Designing a minibinder for an EthD family reductase

The surface that the binder covered on the target, an EthD family reductase from Pseudomonadota, ran from a helical stretch across a loop to a beta strand. It offered hydrophobic side chains between helix and strand, backbone groups available for hydrogen bonding, and several acidic residues around the rim. All structures and binding outcomes described here were predicted by computer, and none was measured.

Target sequence: MIKVSVFYRNEPGARFDFDYYTTKHLPLVRDKLGTALTGIAADKGIAGGAPGSAPTYVAIAHLYFESVESFQAAFNPVAEAILGDIPNYTDLQPDLQISEVAVNASRSEKGEMRIHGH

Starting binder, 67 residues long: QKTKYERQFDALVRAFENDPSRDMIILFGLQYLHIMREIKGDPRGLKLAKKVEKFMEKVEADKKARQ

The two are predicted to dock like this:
Amino acid sequence: MIKVSVFYRNEPGARFDFDYYTTKHLPLVRDKLGTALTGIAADKGIAGGAPGSAPTYVAIAHLYFESVESFQAAFNPVAEAILGDIPNYTDLQPDLQISEVAVNASRSEKGEMRIHGH
Amino acid sequence: QKTKYERQFDALVRAFENDPSRDMIILFGLQYLHIMREIKGDPRGLKLAKKVEKFMEKVEADKKARQ
Repeated sequence: MIKVSVFYRNEPGARFDFDYYTTKHLPLVRDKLGTALTGIAADKGIAGGAPGSAPTYVAIAHLYFESVESFQAAFNPVAEAILGDIPNYTDLQPDLQISEVAVNASRSEKGEMRIHGH
Repeated sequence: QKTKYERQFDALVRAFENDPSRDMIILFGLQYLHIMREIKGDPRGLKLAKKVEKFMEKVEADKKARQ
């Protein structure tokens, strides 16, 4: 399992429309990538690590795929449609990272710890 | 002869030359190319990495000048 992470660095004066991002852009991404997308997470920055600091990133998204090959096959045909939507919510250049998922776990509504990707 | 990654880089350069306003898409594409090259291993990687870095700087400078 791999994760494609997209980072939007907090920059003075830059626009980031989080409502559009979560209600328009991410649904577009989900629809275009289809079943190849095995999971999605998006985060709104709250604070940086230093006392009183602004968040380093205004937004972070994580897109999960079975493999790099699965990501390439799904993304390449729709890349222009997805990337072309970016100016509708931000002036920030997204930074990209692809990672192998080493640990992925969450607590269920019943409090049980779930380890994903097994 | 050019590698797959050298051809992909040339395509991104031509795309920028044809329409510099697509800088966000081009910069994303350059990041994607770099990552795929690192994952797959590219014996010509150092030379191409320097070209990609210089071209990213050019695209960033052009984007800033148009703001």

The binder met this surface mainly with its second helix, helped by a loop and its third helix. Each trial mutated the best binder so far, which we will call the parent sequence.

The first trial changed Ile39 to Met. In the second helix, the isoleucine rested against the target's Val68. The computed result was weaker binding, so the parent sequence stayed. The variant could not be placed reliably on the target, but perhaps a compact, branched side chain suited Val68 better than a long, flexible one.

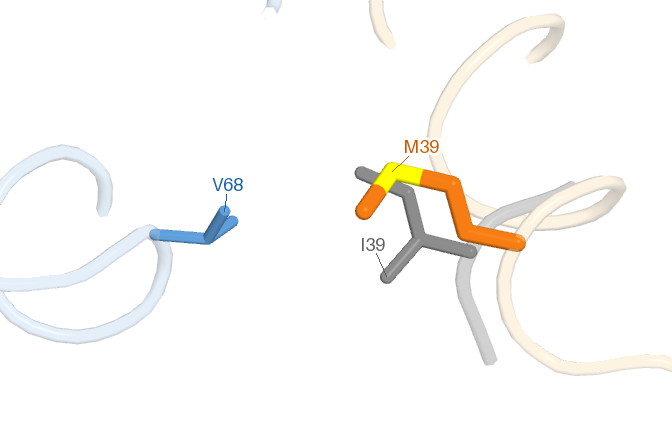
Ile39 to Met beside the target's Val68, with the old side chain gray, the new one orange and target residues blue. Only one of the repeated predictions is pictured each time, with dashes for its possible hydrogen bonds; some don't hold up in repeat predictions, and the text doesn't count them.

The second trial changed Met24 to Gln. The methionine lay against the target's Ile86 and Pro87, with a backbone hydrogen bond to Gln93. From what the model said, the mutation likely enhanced binding, and it was carried forward. The glutamine kept that bond, touched the target's Asp91 and hydrogen bonded to the backbone of Thr90 and Leu92. Pairing an amide with this loop apparently outweighed losing both the hydrophobic contacts and a hydrogen bond from the binder's Lys63 to the target's Gln93.

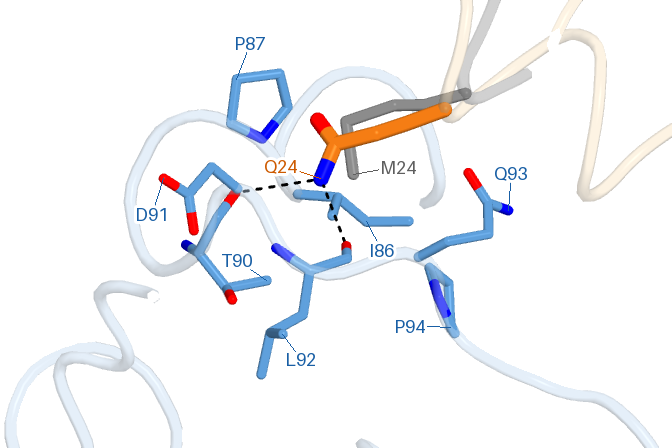
Met24 to Gln, with the target's Ile86, Pro87 and Thr90 through Pro94.

Next came Lys63 to His, in the third helix, where the lysine only grazed the target's Asp91, Leu92 and Gln93. By the prediction, this probably impaired binding severely, and it was dropped. No dependable structure emerged, and the lysine's faint contacts did not explain so large a loss.

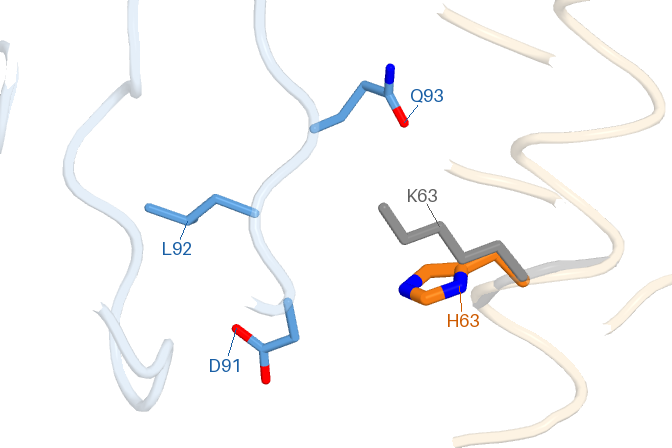
Lys63 to His, laid onto the earlier design's pose near the target's Asp91, Leu92 and Gln93.

The fourth trial combined Lys51 to Gln, Phe55 to Tyr and Lys63 to Arg. The first two positions had no lasting contact with the target, while Lys63 brushed its loop. Of the two sequences, the parent was the better predicted binder. The variant's placement was uncertain, and no single mutation could be blamed.

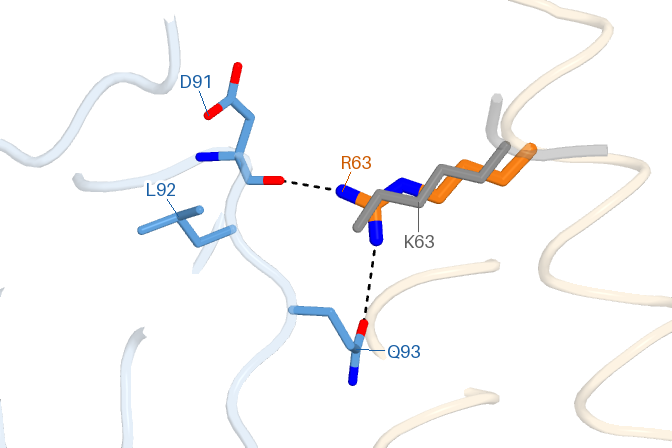
Lys63 to Arg, with the target's Asp91, Leu92 and Gln93.

The fifth trial returned to Ile39 to Met, opposite the target's Val68, now in a binder carrying Gln24. Computed binding was much weaker, and the isoleucine stayed. Again there was no trustworthy pose, but the repeat strengthened the inference that methionine fitted this spot poorly.

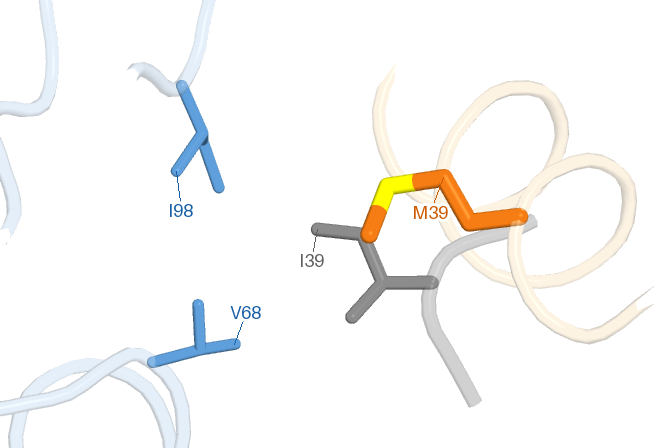
Ile39 to Met, laid onto the earlier design's pose beside the target's Val68 and Ile98.

The sixth trial changed Arg22 to Lys, Gln24 to Arg and Leu27 to Pro. Arg22 formed a salt bridge with the target's Glu80, Gln24 bonded to the target's loop, and Leu27 leaned on the target's Gln93. According to the model, the set likely diminished binding greatly, and it was discarded. The new contacts were unresolved. Proline lacks the backbone hydrogen that a helix uses, and arginine may not have reproduced glutamine's bonds, so either could have contributed.

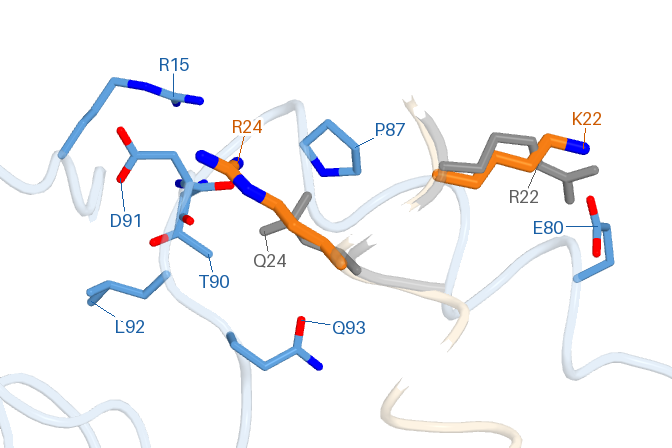
Gln24 to Arg and Arg22 to Lys, laid onto the earlier design's pose, with target residues including Glu80 and Thr90 through Gln93.

The seventh trial changed Phe28 to Asp. The ring sat among the target's Phe75, Leu83, Pro94 and Leu96. In the prediction this probably impaired binding badly, so the parent sequence stood. The model found no convincing arrangement, plausibly because a short, charged side chain would leave a hydrophobic hollow unfilled and be costly to remove from water.

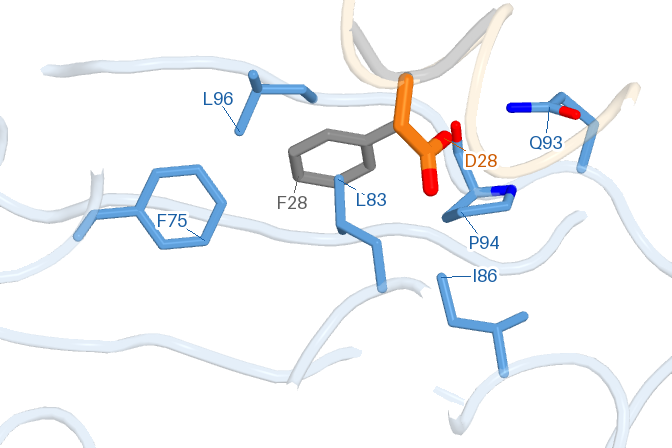
Phe28 to Asp, laid onto the earlier design's pose among the target's Phe75, Leu83, Pro94 and Leu96.

The eighth trial changed Ile35 to Val, where the isoleucine pressed against Leu96 and Ile98 of the target's strand. Between parent and variant, the better predicted binder was the parent, by far. The variant had no secure pose. Valine is only one carbon smaller, which suggested that this contact needed the isoleucine's full reach.

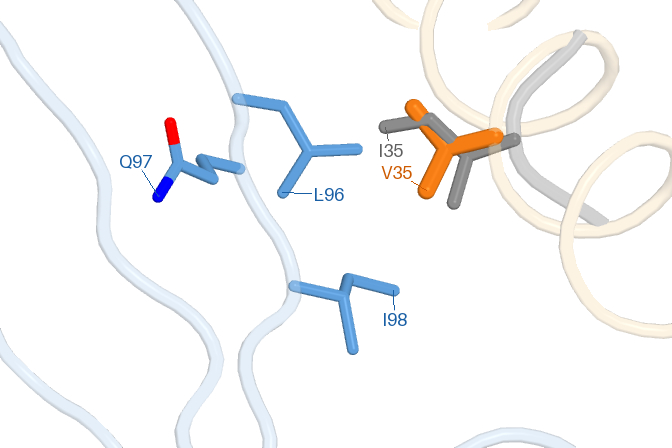
Ile35 to Val, with the target's Leu96, Gln97 and Ile98.

The ninth trial changed Leu27 to Trp, at the position lying against the target's Gln93. The calculation gave much tighter binding, and this variant became the parent sequence. The tryptophan retained that contact and added hydrogen bonds to the target's Asp95 and the backbone of Pro94. Nearby, the binder's Asp23 gained a hydrogen bond to the target's Gln93, and the binder's Gln24 exchanged its backbone bond to Gln93 for packing against that residue and the target's Ile86. A broad ring bearing a hydrogen bond donor seemed well suited to this partly polar surface.

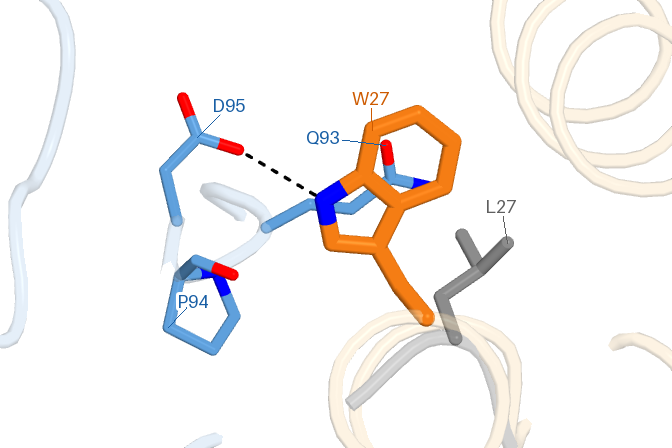
Leu27 to Trp, with the target's Gln93, Pro94 and Asp95.

The tenth trial combined Ile25 to Met, Phe28 to Met and Lys63 to His. Ile25 touched the target's Leu83, and Phe28 occupied the hydrophobic hollow. In this parent, Lys63 formed a salt bridge with the target's Glu11, bonded to the backbone of Asp91 and lay against Gln93. The model indicated that the set likely enhanced binding, and all three were kept.

Met25 reached the target's Glu80 as well as Leu83. Met28 held the target's Leu83, Pro94 and Leu96 but not Phe75, and His63 kept the loop contacts without the salt bridge. The binder's Asp23 and Gln24 lost contacts with the target's Gln93, and Trp27 lost its bond to the target's Asp95. These exchanges did not readily explain the gain, and no one mutation could take the credit. His63 alone had fared poorly earlier, so its effect apparently depended on the surrounding sequence.

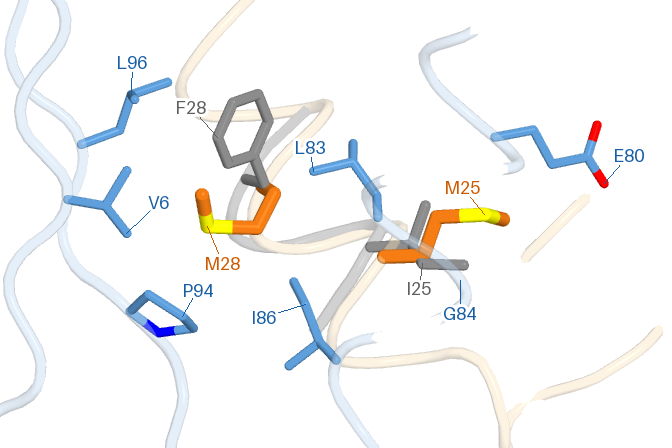
Phe28 to Met and Ile25 to Met, with target residues including Glu80, Leu83, Pro94 and Leu96.

The eleventh trial changed Gly29 to Glu, where the glycine just brushed the target's Leu83. As modelled, this probably impaired binding greatly, and it was dropped. Without a reliable complex, we can only infer that a larger, charged side chain was hard to accommodate there.

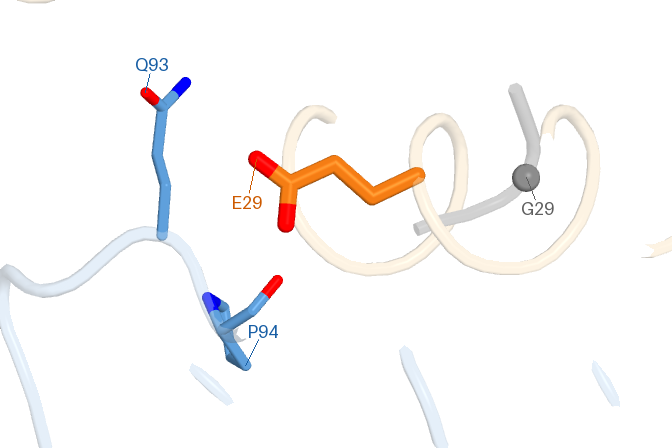
Gly29 to Glu, laid onto the earlier design's pose, with the target's Gln93 and Pro94.

The twelfth trial changed Ile39 to Leu, Lys40 to Leu and His63 to Ser. Ile39 touched the target's Val68, Lys40 hydrogen bonded to its Gln72, and His63 engaged its Asp91 and Gln93. Of the two, the parent sequence was predicted to be much the better binder. The variant's position remained unsettled, and disturbing any of those contacts might have been responsible.

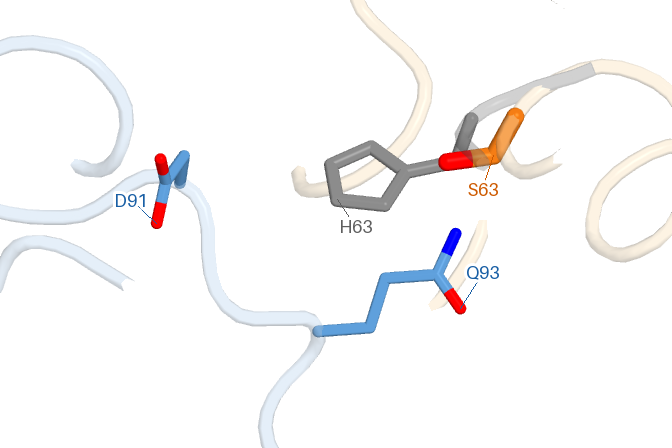
His63 to Ser, with the target's Asp91 and Gln93.

The thirteenth trial changed only His63 to Val, replacing the ring that bonded to the backbone of the target's Asp91 and rested on Gln93. Computed binding was far weaker, so the histidine stayed. New contacts could not be assigned, but valine's side chain is short and cannot form hydrogen bonds, which may have left the loop without a partner.

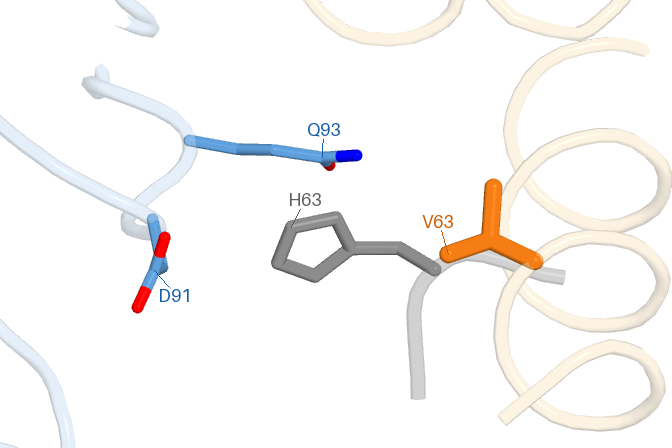
His63 to Val, with the target's Asp91 and Gln93.

The fourteenth trial combined Arg22 to His, Tyr32 to Trp and Met36 to Val. Arg22 paired with the target's Glu80, Tyr32 lay against its Phe71 and Phe75 and bonded to its Asn76, and Met36 covered its Val68 and Gln72. From what the model said, the set likely diminished binding sharply, and it was not kept. His22 made no steady contact, and Val36 scarcely reached the target's Gln72. Trp32 kept the target's Phe71 but shifted to Gln72, Leu96 and Ile98, giving up Phe75 and Asn76. A looser hold on the target's helical stretch may have outweighed a regained bond from the binder's Asp23 to the target's Gln93.

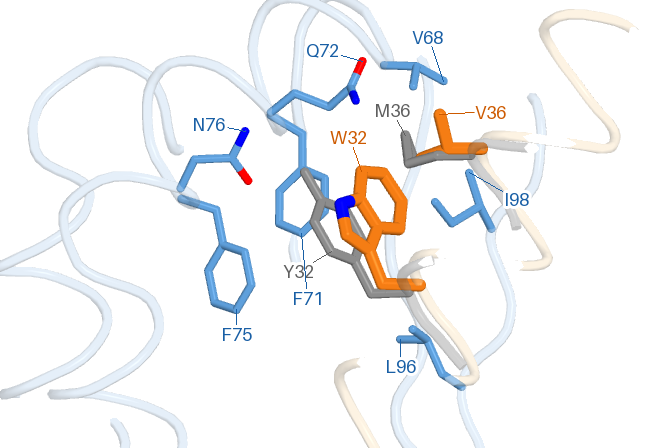
Tyr32 to Trp and Met36 to Val, with target residues including Val68, Phe71, Gln72, Phe75 and Asn76.

The fifteenth trial changed Met28 to Tyr, amid the target's Leu83, Pro94 and Leu96. The prediction was that this probably impaired binding severely, and the methionine remained. The tyrosine touched the target's Phe75, Leu83 and Leu96 but not Pro94, while the binder's Tyr32 lost its own contact with Phe75. Since phenylalanine had been accommodated earlier, the trouble may have been the added hydroxyl in a tight, nonpolar space.

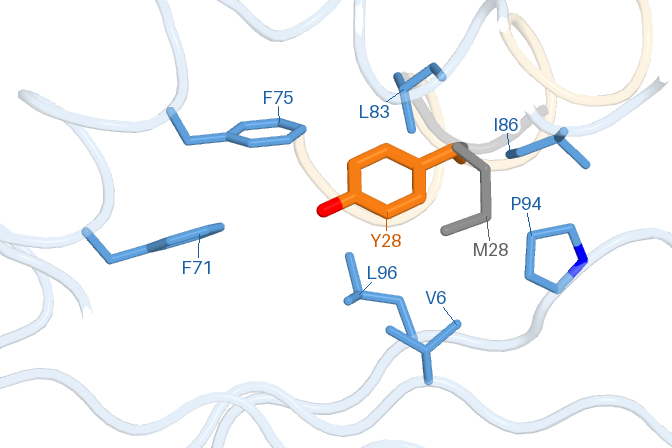
Met28 to Tyr, with target residues including Phe75, Leu83, Pro94 and Leu96.

The sixteenth trial changed Met25 to Ile, Lys40 to Glu and His63 to Arg. Met25 touched the target's Glu80 and Leu83, Lys40 bonded to its Gln72, and His63 held its Asp91 and Gln93. Of parent and variant, the parent was the better predicted binder by a wide margin. Ile25 lay against the target's Leu83 and Gly84, Arg63 preserved the loop contacts, and Glu40 hardly reached the target's Gln72. The binder's Trp27 also lost its packing against the target's Pro94. An acid near the target's Glu69 may have been unfavorable, though that change was not isolated.

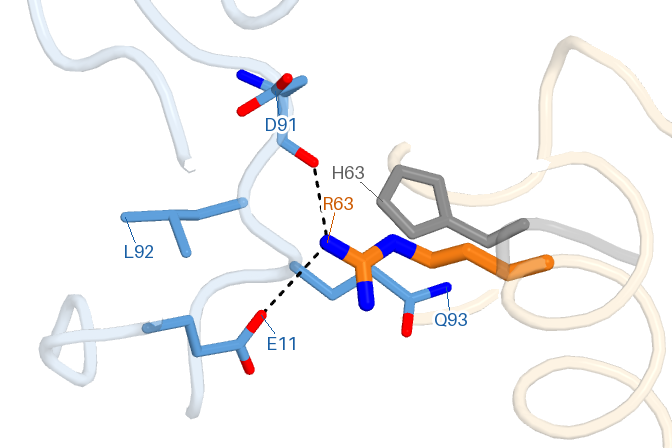
His63 to Arg, with the target's Glu11, Asp91, Leu92 and Gln93.

The seventeenth trial changed Arg22 to Lys alone, at the salt bridge to the target's Glu80. Computed binding was essentially unaltered, and the parent sequence was retained. The lysine made no persistent contact, suggesting that the bridge contributed little, as is common for charge pairs exposed to water.

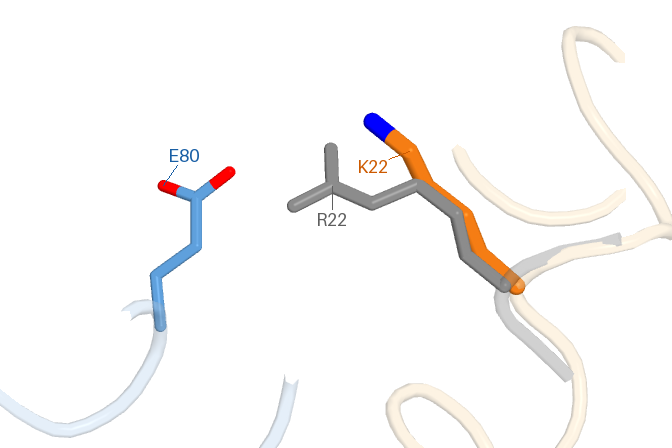
Arg22 to Lys, with the target's Glu80.

The eighteenth trial changed Gln31 to Arg. The glutamine hydrogen bonded to the backbone of the target's Pro94 and Leu96 and also rested against Leu96. According to the model, the mutation likely diminished binding greatly, and it was discarded. No credible pose was available. An amide can both donate and accept hydrogen bonds, whereas arginine's longer side chain only donates, so it presumably could not match that backbone.

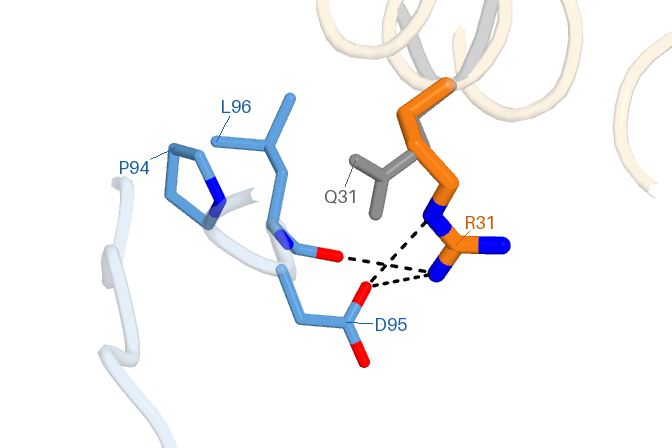
Gln31 to Arg, with the target's Pro94, Asp95 and Leu96.

The nineteenth trial changed Leu46 to Ile, at a third-helix position with no regular target contact. As predicted by the model, this probably made no difference to binding, and the leucine stayed. The isoleucine also kept clear of the target, consistent with a conservative swap away from the interface.

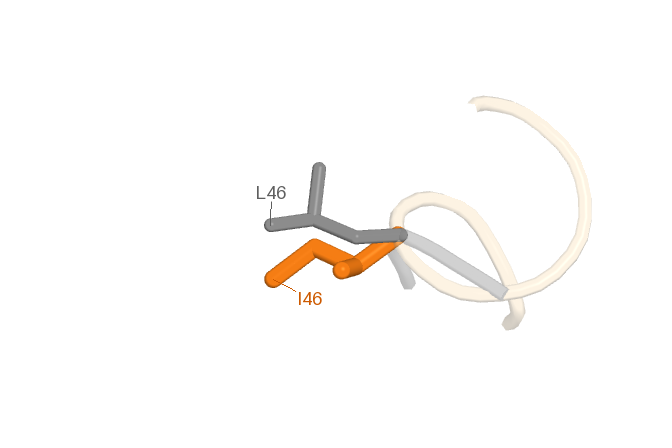
Leu46 to Ile, with no target residue close enough to be drawn.

The best design overall came from the tenth trial and carried Met24 to Gln, Ile25 to Met, Leu27 to Trp, Phe28 to Met and Lys63 to His. It was predicted to bind far better than the starting design, with a confidently modelled interface.

Final sequence: QKTKYERQFDALVRAFENDPSRDQMIWMGLQYLHIMREIKGDPRGLKLAKKVEKFMEKVEADHKARQ

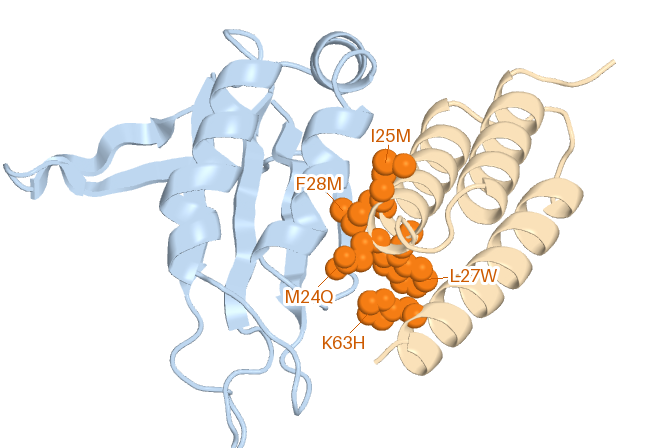
The whole final complex, with the target pale blue, the binder pale orange and the side chains that differ from the start as orange spheres.

So what did this target want from a binder? Along its loop and strand, the predictions favored side chains that hydrogen bonded to backbone: the binder's Gln24, Trp27 and Gln31. The first two each improved predicted binding as single mutations. The binder's His63 joined them, though its value depended on context.

Across the hydrophobic patch, the predictions favored a close fit, with methionine at binder positions 25 and 28, adopted together with His63, and isoleucine at 35 and 39. The binder's Tyr32, Met36 and Lys40 covered the target's helical stretch, but were only ever changed in groups. The salt bridge from the binder's Arg22 appeared dispensable.

The predictions argued against putting charge at binder positions 28, 29 or 31, tyrosine at 28, valine at 35 or 63, or methionine at 39. Proline in the contact helix was also suspect, though it was never tried alone.